# Minibinder variants against a Bacteroidota anti-sigma factor antagonist

An arginine projects from a helix of the target, an anti-sigma factor antagonist from Bacteroidota, placing a positive charge beside a patch of leucine and valine side chains. A 93-residue minibinder meets this surface with its third and fourth helices. All structures and binding effects described here are computed predictions, not experimental findings.

Target sequence: MDFKIDKLDGFMVVKVLKEKLDTNIAPNLKSEIVLLSGNGEKNILLDLSQCNYCDSSGLSSILVANRLCKNADGVFIISGLQPAVERLIAVSQLDTVLNIAPDVEDGIQMMRQSIGEK

Starting binder sequence: MIEKLFELLKQYFKDPNNKEILEQIRQVVKQMQEEEVDEIIDPDLSDEMVANVRIALGDIKESGLDLSEVYENLEIFLQQVYDRQDYLERILQ

Each design is made from the best design so far and compared with it. Its replacements carry forward only if it ranks higher.

## 1. D47W

Binder D47, in helix 3, rests against target L63 and V64 and forms a salt bridge with the arginine, R67. In summary, D47W is a predicted setback.

The tryptophan touches the same target residues but has no charge to pair with R67. Binder A51 gains contact with target S56, while binder D44 loses its bridge to R67 and its packing against target K30, and binder V50 leaves L63. Lost charge and added bulk probably both contribute.

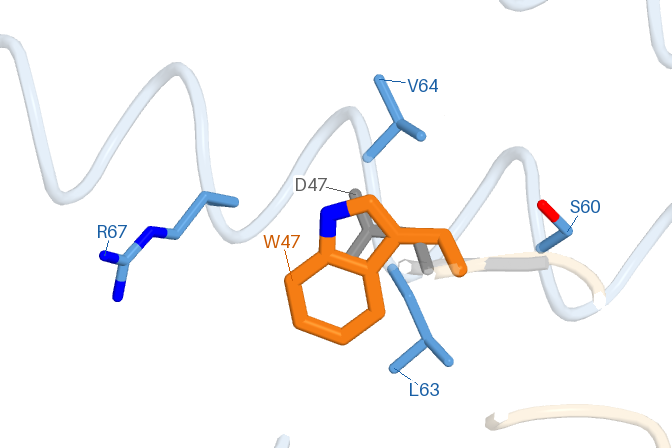
D47W, with the old side chain in gray, the new one in orange and target S60, L63, V64 and R67 in blue. Dashes in these pictures mark polar contacts in a single prediction; the discussion ignores those that don't recur across predictions.

## 2. A51V/E62I/Y82I

Binder A51 sits against target L59 and S60, while binder E62 pairs with target R87 and touches V91. Binder Y82, in helix 4, makes no lasting target contact. This design is flagged as probably far looser than the best design so far.

No reliable bound arrangement emerges. Valine may crowd the space around position 51, and isoleucine cannot balance the charge of R87, but the effects cannot be separated.

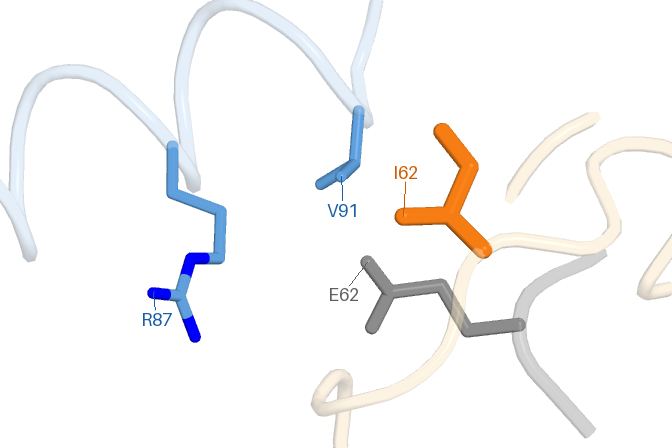
E62I beside target R87 and V91.

## 3. E89P

Binder E89, in helix 4, lies against target R67, forms a salt bridge with it and hydrogen-bonds to target N71. The binder bearing E89P is predicted to fall far short of the best design so far.

Its position on the target becomes uncertain. Proline removes the carboxylate and also interrupts helical backbone hydrogen bonding, and either could explain the loss.

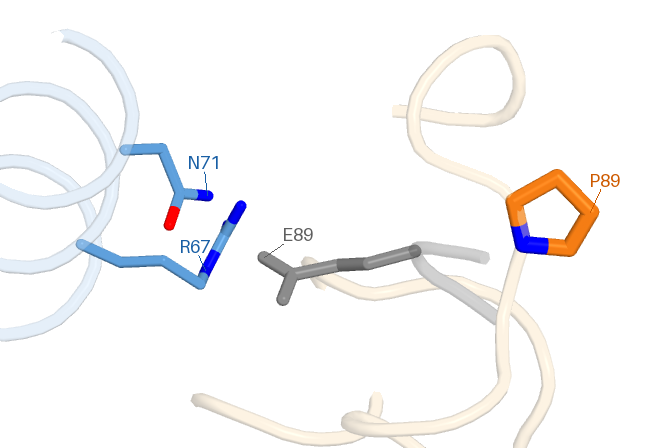
E89P laid onto the earlier design's pose, near target R67 and N71.

## 4. D47M/E48Q/R54L

Binder D47 contacts target L63, V64 and R67, and binder E48 grazes target S60. Binder R54 hydrogen-bonds to the backbone of target S92 and Q93 and lies against S92 and L94. If these replacements are made, binding is likely to be much poorer.

The modelled complex is too uncertain to show contacts. Methionine cannot keep the bridge to R67, and a leucine side chain cannot donate hydrogen bonds, so polar anchors at separate parts of helix 3 are plausibly lost together.

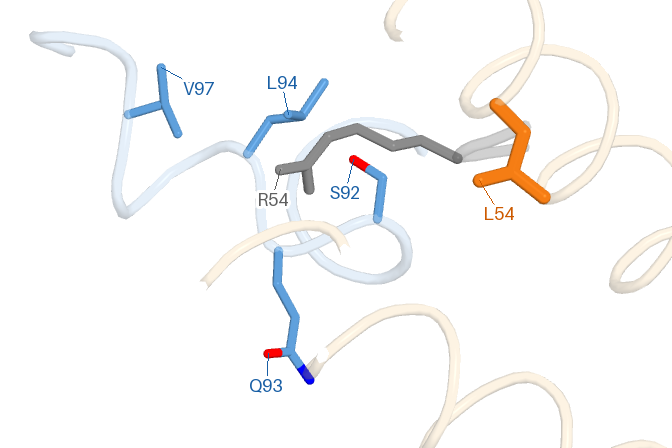
R54L with target S92, Q93, L94 and V97.

## 5. D47E/Q85Y/E89K

These binder positions surround target R67: D47 and E89 form salt bridges with it, and Q85 leans on it. The expectation is that D47E/Q85Y/E89K greatly weakens binding.

The binder cannot be placed with confidence. Lysine at 89 may repel R67, although the longer acid at 47 and the ring at 85 could also fit badly.

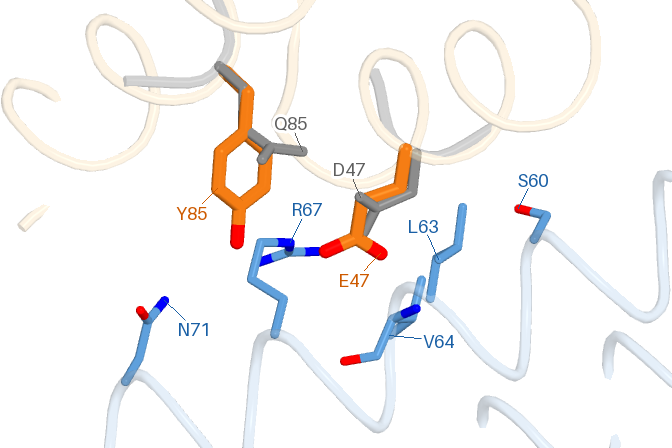
D47E and Q85Y overlaid on the earlier design's pose, with target L63, V64, R67 and N71.

## 6. V50A/N52F/K61R

Along binder helix 3, V50 touches target L63, N52 hydrogen-bonds to target S56, and K61 just reaches target Q93. The prediction suggests much poorer binding for this combination.

No clear binding mode is found. Alanine offers L63 less nonpolar surface, and phenylalanine cannot keep the bond to S56. Both are plausible costs, but this design isolates none of its replacements.

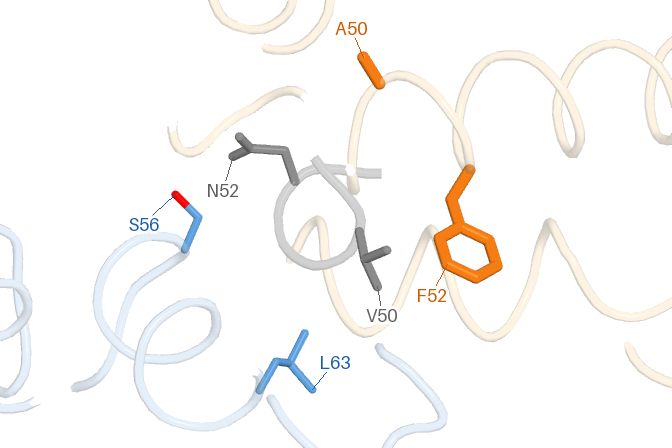
N52F and V50A laid onto the earlier design's pose, beside target S56 and L63.

## 7. N18S/E48Q/Q85Y

Binder N18 lies in a loop with no persistent target contact. Binder E48 brushes target S60, and binder Q85 rests on target R67. The predicted result for N18S/E48Q/Q85Y is a large setback.

There is no dependable complex to inspect. Tyrosine may crowd R67, and E48Q removes a negative charge near target K30. Each also appears in an earlier low-ranking combination, but neither is tested alone.

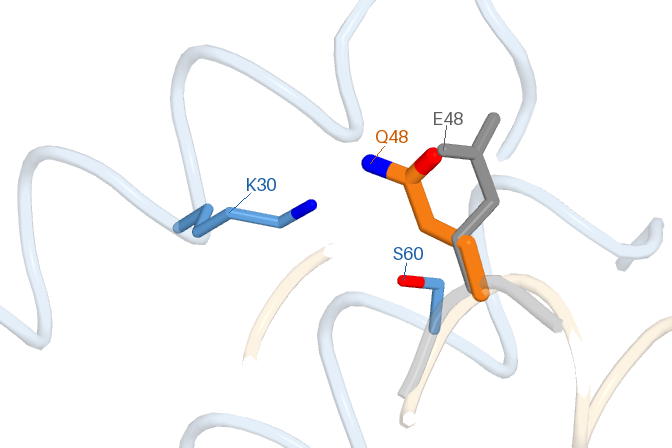
E48Q with target K30 and S60.

## 8. K61R

Binder K61 makes only glancing contact with Q93, in a target loop. On its own, K61R is flagged as probably tighter than the best design so far, and it carries forward.

R61 hydrogen-bonds to the backbone of target V91 and lies against Q93, although binder D44 loses its packing and salt bridge with target K30. Arginine's longer reach and broad hydrogen-bonding head probably suit the exposed backbone here. The loss in design 6 therefore more likely comes from V50A, N52F or both.

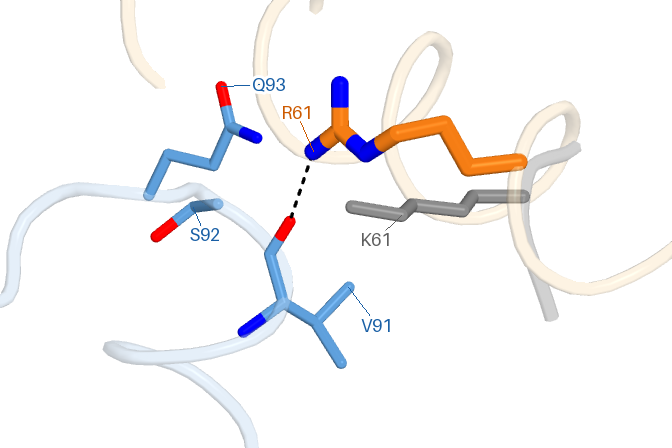
K61R beside target V91, S92 and Q93.

## 9. V37I/N73D/L92S

Binder V37 is in helix 2, N73 and L92 are in helix 4, and none stays in contact with the target. The binder bearing these replacements is predicted to outperform the best design so far, and all three are kept.

The new residues also lack steady target contacts, so the interface does not explain the gain. An effect on the binder's own fold or surface charge is possible.

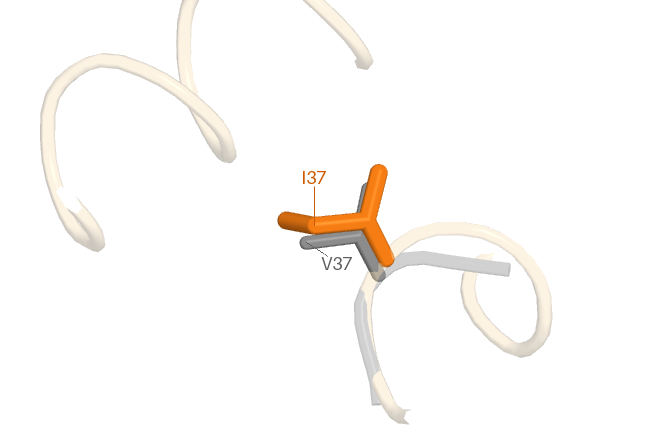
V37I, with no target residue close enough to draw.

## 10. D47L/A51L/E89N

Binder D47 and E89 pair with target R67, with D47 also touching L63 and V64 and E89 bonding to N71. Binder A51 sits against target L59 and S60. With these replacements, binding is likely to be far poorer.

No convincing bound structure results. Removing both acids probably leaves R67 poorly compensated, and leucine at 51 may be too large, as valine may be in design 2.

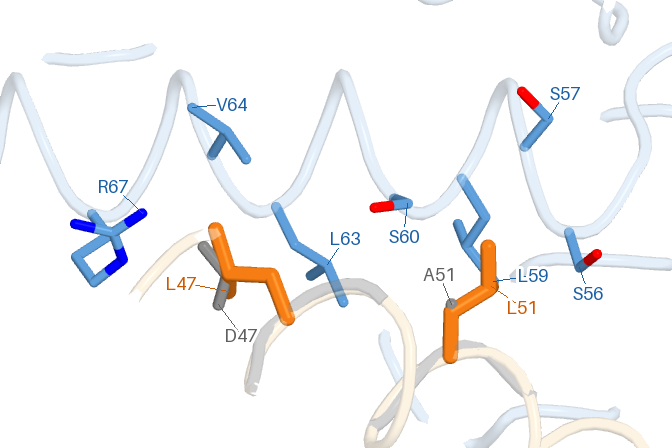
D47L and A51L overlaid on the earlier design's pose, with target L59, S60, L63, V64 and R67.

## 11. N52E/R61I/E89F

Binder N52 hydrogen-bonds to target S56, binder R61 engages target V91 and Q93, and binder E89 holds target R67 and N71. N52E/R61I/E89F is expected to weaken binding sharply.

The binder's placement is unresolved. Isoleucine and phenylalanine cannot make the polar bonds of the side chains they replace, and glutamate puts a longer, charged group beside S56. Any of these could contribute.

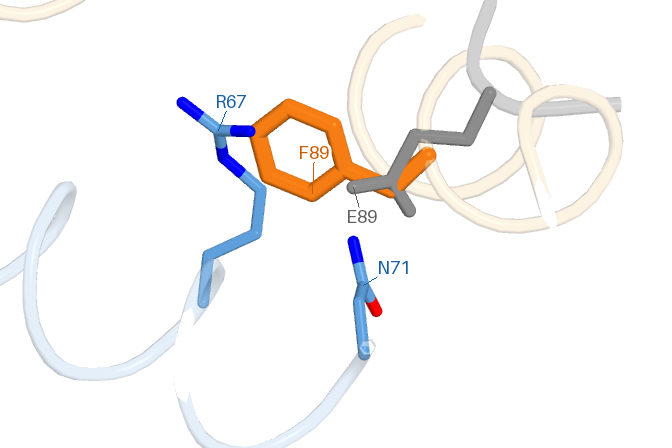
E89F laid onto the earlier design's pose, near target R67 and N71.

## 12. D44N/R54A/Q85R

Binder D44 forms salt bridges with target K30 and R67 and touches V64. Binder R54 bonds to the backbone of target S92 and Q93, and binder Q85 flanks R67. Modelling suggests far poorer binding after these replacements.

New contacts cannot be assigned reliably. Neutralizing position 44 while adding a positive charge at 85 probably disfavors R67, and alanine cannot reach the backbone that R54 holds.

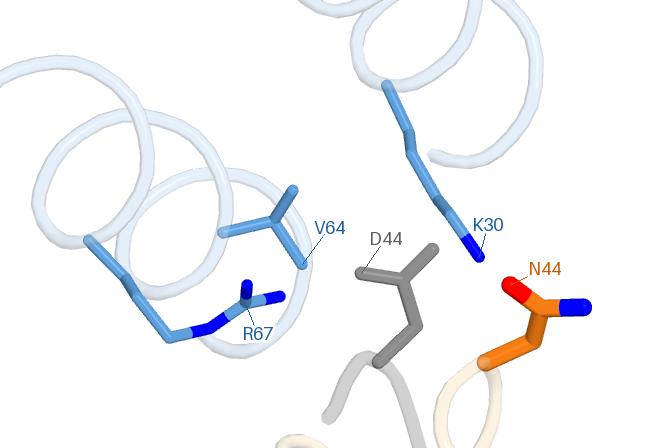
D44N overlaid on the earlier design's pose, with target K30, V64 and R67.

## 13. S46A

Binder S46 lies in helix 3 between D44 and D47, without a stable target contact of its own. In summary, S46A is a predicted improvement, and it carries forward.

A46 makes no steady contact either, so the benefit appears indirect. Alanine favors helices more than serine does and may steady the turn that presents these acids to target R67.

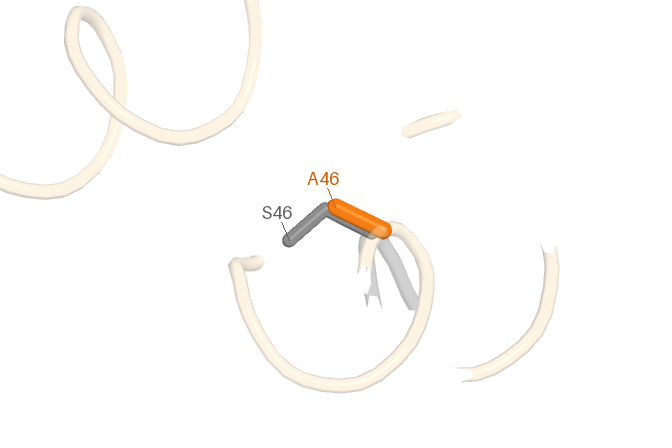
S46A, with no target residue near enough to show.

## 14. Q85T

Binder Q85 lies against target R67 from helix 4. Q85T is flagged as probably looser than the best design so far.

Threonine scarcely reaches R67. Binder E89 also stops packing against that arginine, while binder D47 gains such contact. The short, branched side chain probably covers R67 less well than glutamine and may suit the helix less.

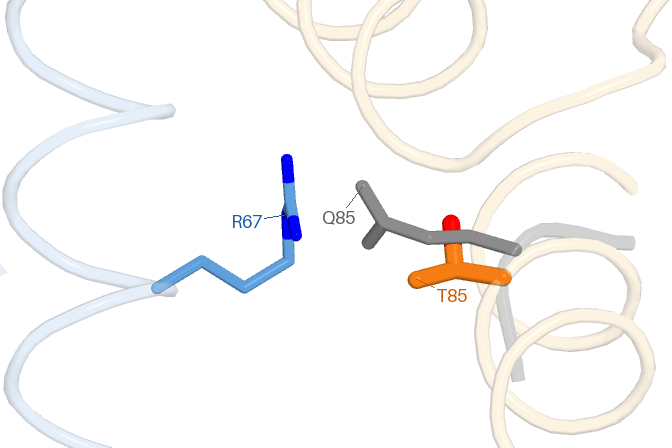
Q85T beside target R67.

## 15. Q11E

Binder Q11, in helix 1, has no regular contact with the target. The binder bearing Q11E is predicted to perform like the best design so far, so the replacement is not kept.

E11 likewise stays out of the interface, which probably explains why the added charge matters little.

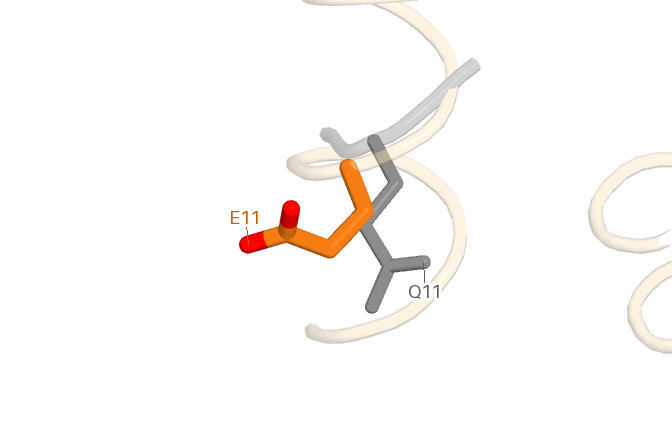
Q11E, with no target residue within drawing distance.

## 16. D44Y/A51L/R61E

Binder D44 pairs with target K30 and R67, binder A51 fits against target L59 and S60, and binder R61 meets the backbone of target V91 and touches Q93. If these replacements are made, binding is likely to be much poorer.

No trustworthy complex emerges. Tyrosine removes a useful-looking charge, leucine may overfill a tight space, and glutamate cannot donate a hydrogen bond to a backbone carbonyl. Their individual shares are unknown.

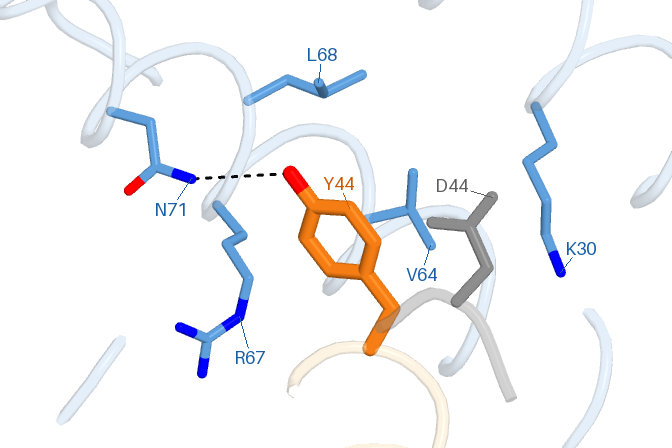
D44Y with target K30, V64, R67, L68 and N71.

## The best design overall

Design 13 is the best of the series and is predicted to bind far better than the start. It carries V37I/S46A/K61R/N73D/L92S.

Final binder sequence: MIEKLFELLKQYFKDPNNKEILEQIRQVVKQMQEEEIDEIIDPDLADEMVANVRIALGDIRESGLDLSEVYEDLEIFLQQVYDRQDYLERISQ

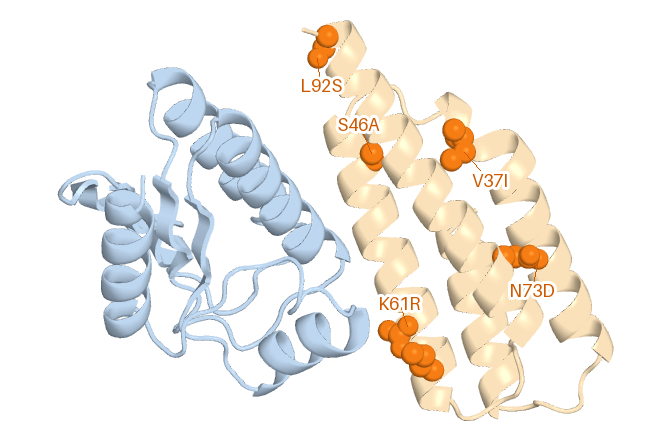
The whole final complex, with the target in pale blue, the binder in pale orange and side chains that differ from the start as orange spheres.

## What this target wants from a binder

The predictions favor acidic side chains around target R67. Binder D44, D47 and E89 all pair with it, with D44 also reaching target K30 and E89 reaching target N71. Binder P43 and Q85 flank the arginine. Single replacements support aspartate over tryptophan at 47, glutamine over threonine at 85 and glutamate over proline at 89.

In the middle of the site, the favored design sets nonpolar binder V50, A51 and I55 against the patch formed by target L59, L63 and L88. Binder N52 hydrogen-bonds to target S56, and binder E48 makes a backbone hydrogen bond with target S60. Position 51 appears to need a small side chain, although that evidence comes only from combinations.

At the other end, the predictions favor arginines at binder 54 and 61 to bond with the target backbone from V91 to Q93, and an acid at binder 62 opposite target R87. Of these, only R61 is tested alone. Away from the contacts, they favor alanine at 46 and V37I/N73D/L92S as a group.

The changes to avoid are those found in designs with weaker predicted binding: removing acids or adding positive charge near target R67, adding bulk to the close-fitting face of helix 3, trading hydrogen-bonding side chains for nonpolar ones at the interface, and placing proline in a contact helix.